Q: What surface does the binder cover on this MoaE-like protein from Autographiviridae?

A: Mainly a helix rich in lysine and arginine, with the loop before it and a neighbouring strand. All structures and binding effects here are computed, not measured.

Q: The target is MDIAQINFPINDNDGVKLKAPLLIQKELCSQFGGCTAYDGAGSWINDNGKLYAEPVKIIQTAFKNNAKNRLFLKNLVKKYGKLSRQEAVYLSINNKADIINIK

The starting minibinder is SKRKKLRRIRLSRPVKKNGKEVMLTYIAEIYENEDGTYSLDSYVSDGEDSFDYPKTFETLEEVKANIKNSIEDDFPEYIDEIN

Co-folded model of the target and the binder:
């Protein structure tokens, strides 16, 4: 069993709470038997050099690290990234980060 | 790149995604690096999405183990061919 992590914004750009963090947790529970989630903050600097910070849900799951399950994780991140109008979503496997471009 | 390509593996089978049949494809390319380590450039795709999973290992046996673990649920008939 390996650990996957998804960091997903809690609010949209208007400050309205996104449904995706809860729905991601439900899908991970259904697929892998459970997950752990906690609150954090994501920070980045935009193209103009301005620092942004936003609350995120940090969602972790233990999973059998085979090819199909890696693809499931990618599909899951892209699905909710699109529904939530995200440009990119953080995914890591065993602390190796991958920024998934949603565009 | 000064690495030597040792082998390429391509496996495909039909699977269901959202009630529709799609092709699950696993590709692995194995390289020997100049420093004696081994690179595995693998990915999996369902035609719409893909996940690249590059890794470097100290031994060829570790590469083979990663491939076997990656495919054992979806391509069990190919396990013996990885040895």
């Amino acid at each position: 069993m390996d650990i996957a992590q998804i960091n997903f914004p809690i609010n949209d750009n208007d400050g309205v709470k996104l449904k995706a963090p809860l729905l991601i947790q439900k899908e991970l529970c259904s697929q892998f038997g459970g997950c752990t989630a906690y609150d954090g903050a994501g920070s980045w600097i935009n193209d103009n050099g301005k620092l942004y910070a936003e609350p995120v849900k940090i969602i972790q799951t233990a999973f059998k690290n085979n090819a199909k399950n890696r693809l499931f994780l990618k599909n899951l991140v892209k699905k909710y990234g699109k529904l939530s109008r995200q440009e990119a979503v953080y995914l890591s496997i065993n602390n190796k980060a991958d920024i998934i471009n949603i565009k | 790149s000064k690495r030597k390509k040792l082998r390429r593996i391509r496996l495909s089978r039909p699977v269901k995604k959202n009630g529709k049949e799609v092709m699950l494809t696993y590709i692995a390319e194995i390289y020997e690096n100049e420093d004696g380590t081994y690179s595995l450039d693998s990915y999996v795709s369902d035609g719409e999405d893909s996940f690249d999973y590059p890794k470097t290992f100290e031994t060829l046996e570790e590469v083979k183990a990663n491939i076997k673990n990656s495919i054992e649920d979806d391509f069990p008939e190919y396990i013996d061919e990885i040895n």

Is arginine in place of binder Lys17, with tryptophan in place of Phe51, favourable?

A: No, it is predicted to be strongly unfavourable. Lys17 grazes target Asn75, and Phe51 rests against target Arg70, Lys74 and Ile93. The variant has no reliable pose. Tryptophan may be too bulky, but either swap could be responsible.

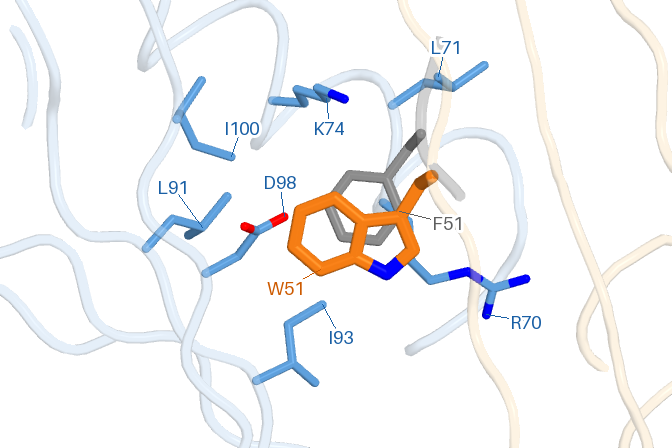
Tryptophan in place of Phe51 near target Arg70, Lys74 and Ile93, with the old side chain gray, the new orange and target residues blue. Only one of the repeated predictions is pictured each time, with dashes for its possible hydrogen bonds; the text goes by what most predictions agree on, which may be fewer bonds.

Q: Does aspartate in place of binder Asn66 improve the interface?

A: No, predicted binding is essentially unchanged. Neither side chain on this binder helix keeps contact with the target.

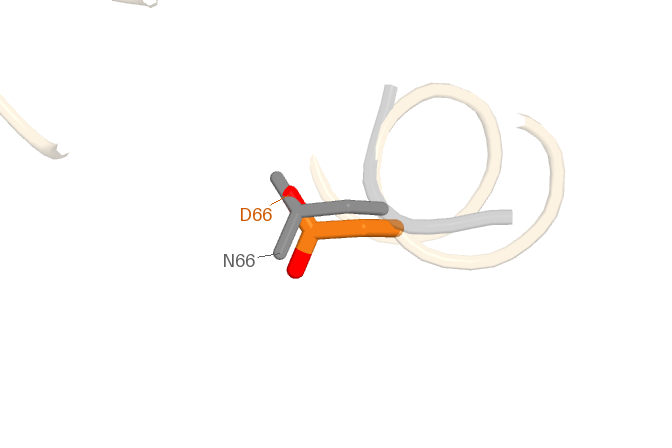
Aspartate in place of binder Asn66, with no target residue close enough to draw.

Q: Does glutamate in place of Lys17, with tyrosine in place of Phe51, enhance binding?

A: No, it sharply reduces predicted binding. No dependable pose emerges. The charge reversal near target Asn75 and the added hydroxyl at the ring's site cannot be judged separately.

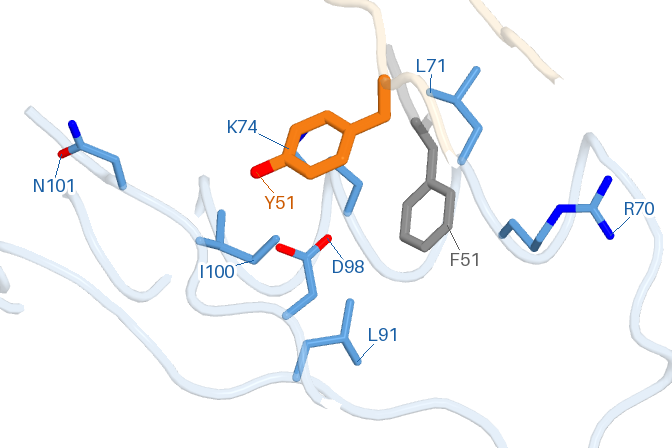
Tyrosine in place of Phe51, overlaid on the earlier pose near target Arg70, Leu71 and Lys74.

Q: What does serine in place of Thr59 do?

A: Nothing notable; modelled binding holds steady. This binder loop position has no lasting target contact with or without the methyl group.

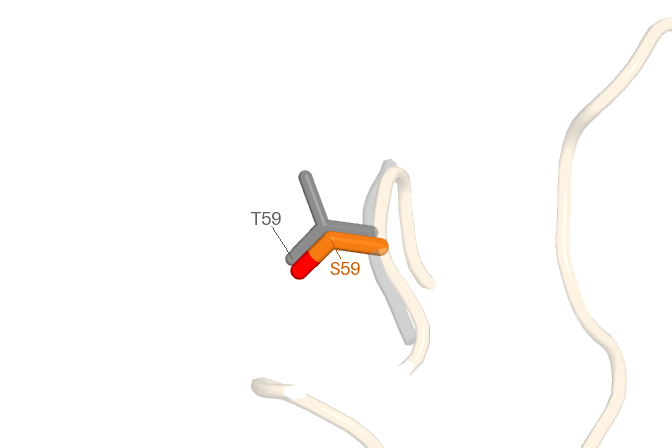
Serine in place of Thr59, with no target residue close enough to draw.

Q: Is histidine in place of Asp46, with alanine in place of Phe51, favourable?

A: It is predicted to be neutral, though the pose shifts. Asp46 touches target Leu71 and hydrogen-bonds to Asn75; His46 meets target Lys68 instead. Ala51 only brushes target Leu71 and Lys74.

Binder Asp49 loses its salt bridge to target Lys78, and binder Ser50 and Tyr53 lose hydrogen bonds. Perhaps in compensation, Asp49 gains contacts with target Leu71 and Asn75, and binder Leu24 with target Lys68. The starting design remains the incumbent.

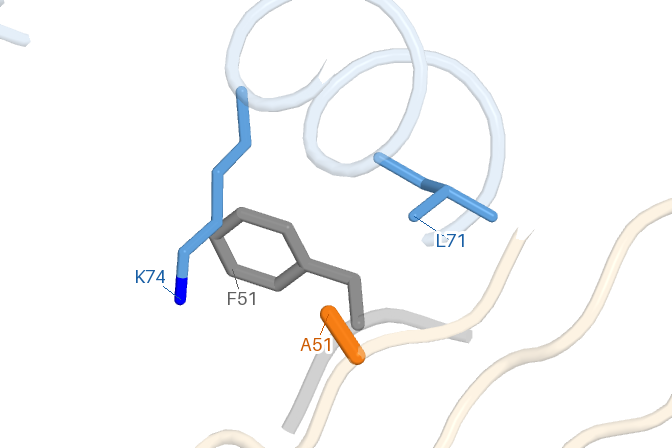
Alanine in place of Phe51 near target Leu71 and Lys74, with the old binder overlaid on the new pose.

Q: Does lysine in place of Val15, with aspartate in place of binder Asn66, improve the interface?

A: Yes, predicted binding improves, and this variant becomes the incumbent. Neither position steadily touches the target before or after. Binder Asp49 gains a hydrogen bond to target Asn75, while binder Phe51 and Asp74 loosen from target Lys74 and Lys68, respectively. Asp66 alone was neutral, suggesting Lys15 or the combination matters, but the contacts don't explain how.

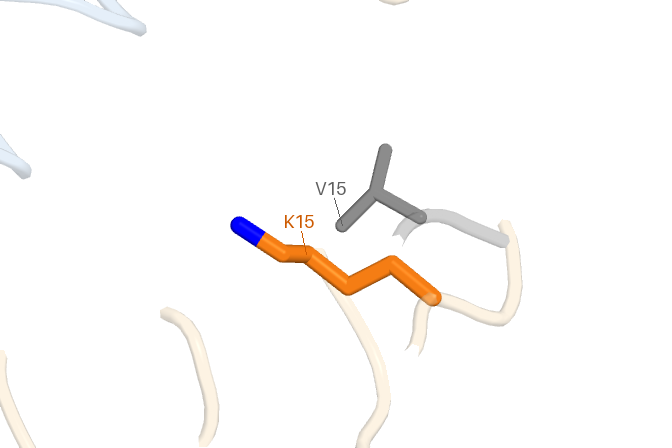
Lysine in place of Val15, with no target residue close enough to draw.

Q: Does valine in place of Ser70, with tyrosine in place of Asp74, enhance binding?

A: No, predicted binding falls steeply, with no reliable pose. Binder Ser70 hydrogen-bonds to target Arg70 and, backbone to backbone, to Ala67; binder Asp74 grazes target Lys68. Losing the hydroxyl or the negative charge could hurt beside this basic surface.

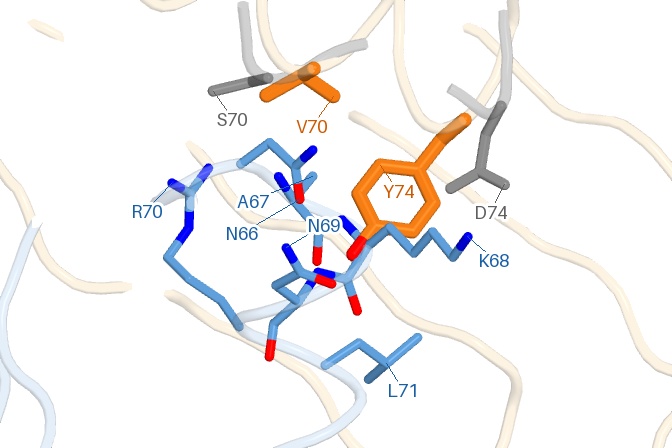
Valine in place of Ser70 and tyrosine in place of Asp74, overlaid on the earlier pose near target Ala67, Lys68 and Arg70.

Q: What does isoleucine in place of Tyr53 do?

A: It greatly weakens predicted binding. Tyr53, in a binder loop, lies against target Arg70 and hydrogen-bonds to Asn65. Isoleucine has neither a flat ring nor a hydroxyl, which may be why no convincing pose remains.

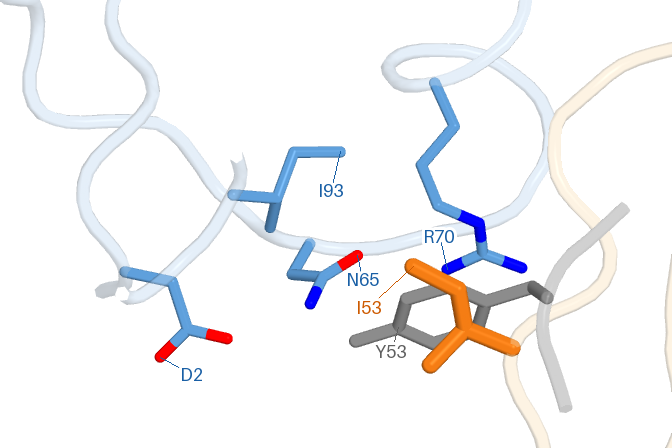
Isoleucine in place of Tyr53, near target Asn65 and Arg70.

Q: Is tyrosine in place of Lys17, with glycine in place of Tyr26, favourable?

A: No, it is predicted to be very unfavourable, and the pose becomes uncertain. Lys17 skims target Asn75, while Tyr26 covers target Ala67. Glycine removes that cover and may loosen the binder's strand, though Tyr17 could also contribute.

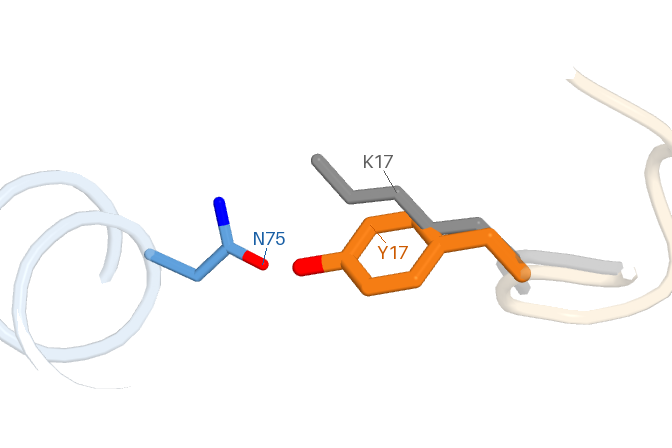
Tyrosine in place of Lys17, overlaid on the earlier pose near target Asn75.

Q: Does aspartate in place of Glu72 improve the interface?

A: Yes, modelled binding improves, and the swap joins the incumbent. This binder helix position keeps its salt bridge to target Lys64 and adds a hydrogen bond to target Asn66. The shorter side chain seems to place its carboxylate within reach of both. Binder Asp49 and Asp74 also settle against target Lys78 and Lys68, respectively.

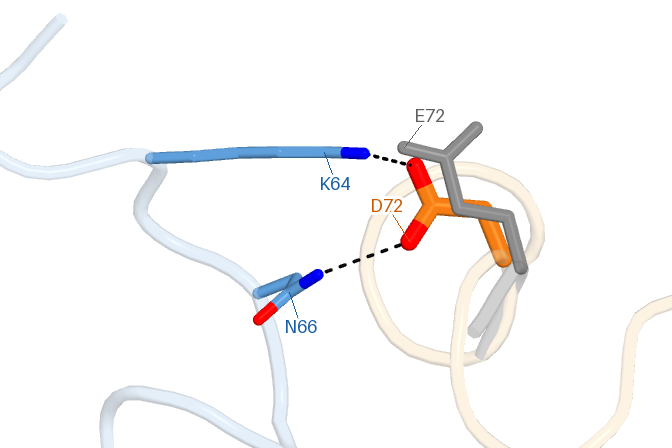
Aspartate in place of Glu72, near target Lys64 and Asn66.

Q: Does aspartate in place of Glu77 enhance binding?

A: No, predicted binding is about the same. Here, in the binder's second helix, neither acid has a steady target partner.

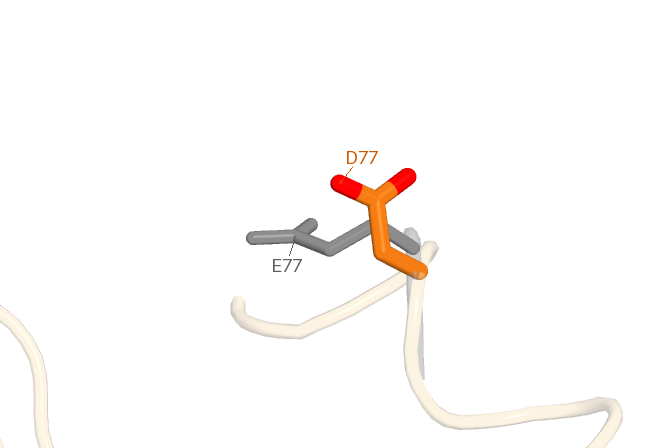
Aspartate in place of Glu77, with no target residue close enough to draw.

Q: What does leucine in place of Phe51 do?

A: It weakens predicted binding considerably. Phe51 contacts target Arg70 and Ile93; leucine keeps Arg70 but trades Ile93 for Lys74. Binder Asp49 exchanges its hydrogen bond to target Asn75 for a salt bridge to Lys78, and binder Asp74 leaves target Lys68. The ring's reach to Ile93 probably matters in this pose, since alanine was tolerated only with His46 and a shifted pose.

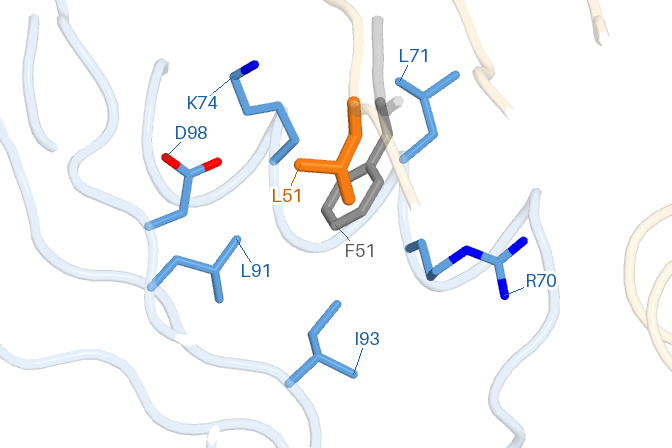
Leucine in place of Phe51, near target Arg70, Lys74 and Ile93.

Q: Is tyrosine in place of Asp49 favourable?

A: Yes, it is predicted to be favourable and is carried forward. On this binder strand, both residues lie against target Asn75 and Lys78, but tyrosine hydrogen-bonds to Lys82 where aspartate bonded to Asn75. Binder Lys17 now hydrogen-bonds to Asn75. The ring plausibly suits the hydrocarbon stem of Lys78 while extending a hydroxyl farther along the target helix.

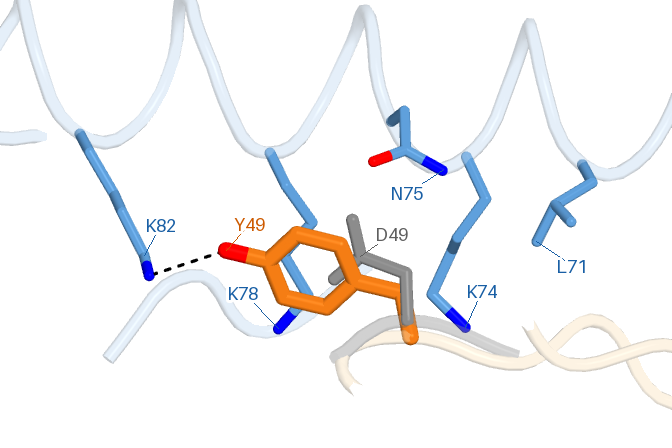
Tyrosine in place of Asp49, near target Asn75, Lys78 and Lys82.

Q: Does serine in place of Pro54 improve the interface?

A: No, computed binding hardly changes, so proline stays. This binder loop loses a faint contact with target Lys96. Binder Asn69 moves from target Asn65 to Lys64 and Asn66, and binder Ser70 lets go of target Arg70 while bonding differently to Ala67. These changes apparently balance.

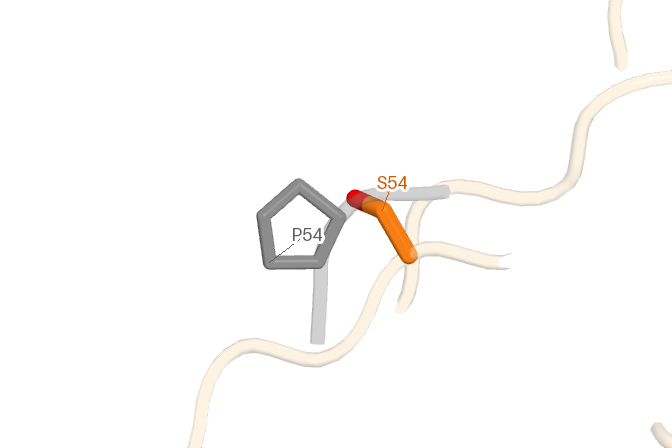
Serine in place of Pro54, with no target residue close enough to draw.

Q: Does alanine in place of Leu24 enhance binding?

A: No, it drastically reduces predicted binding, leaving no trustworthy pose. Leu24 only grazes target Leu71, which hardly explains the loss. It may support the binder's sheet or neighbouring interface residues.

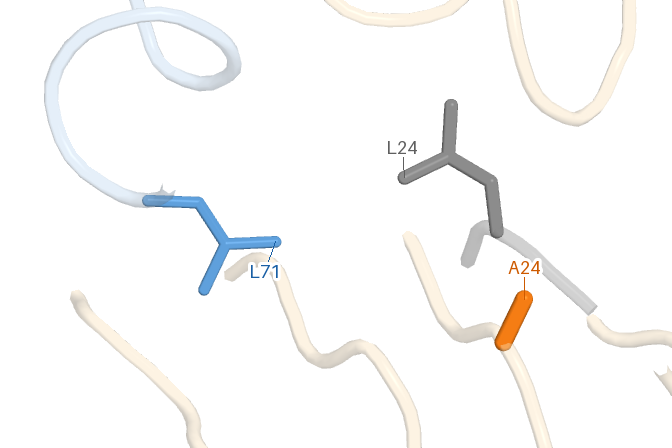
Alanine in place of Leu24, near target Leu71.

Q: What does threonine in place of binder Asn69 do?

A: Nothing notable to predicted binding, so asparagine stays. Its hydrogen bond to the backbone of target Asn65 gives way to light contact with target Asn65 and Asn66, suggesting that bond is dispensable.

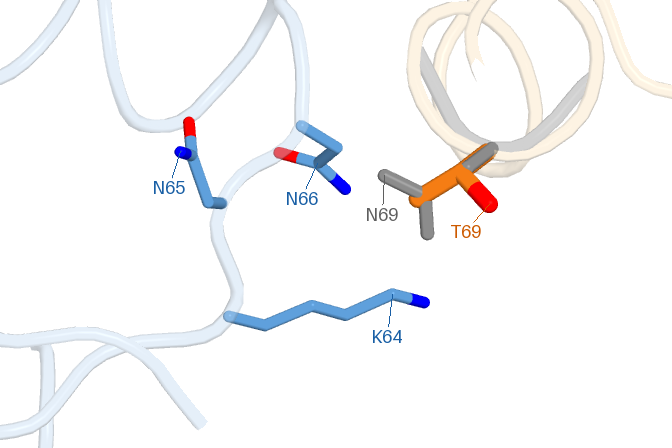
Threonine in place of binder Asn69, near target Lys64, Asn65 and Asn66.

Q: Which design is best overall?

A: The one carrying Lys15, Tyr49, Asp66 and Asp72. It has a confidently modelled interface and is predicted to bind far better than the start.

Its sequence is SKRKKLRRIRLSRPKKKNGKEVMLTYIAEIYENEDGTYSLDSYVSDGEYSFDYPKTFETLEEVKADIKNSIDDDFPEYIDEIN

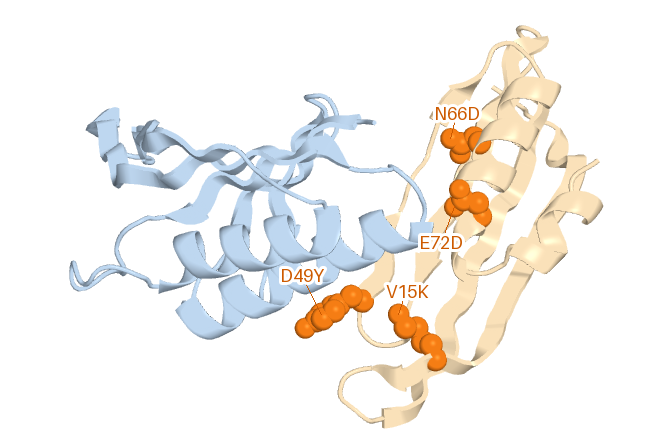
The final complex, with the target pale blue, the binder pale orange and the changed side chains as orange spheres.

Q: What does this target want from a binder?

A: The predictions favour aromatic side chains against its long basic residues: binder Phe51 at target Arg70 and Ile93, Tyr53 at Arg70 and Asn65, and Tyr49 at Lys78 and Lys82. They also favour a short acid at binder position 72, reaching target Lys64 and Asn66.

The modelled interface further rests on binder Tyr26 and Val44 covering target Ala67, and on polar contacts from binder Lys17, Asp46, Ser50, Ser70 and Asp73, though none was tested alone.

The predictions argue against aliphatic replacements for Tyr53, leucine at binder position 51 and trimming Leu24. Conservative swaps away from the interface offer little on their own.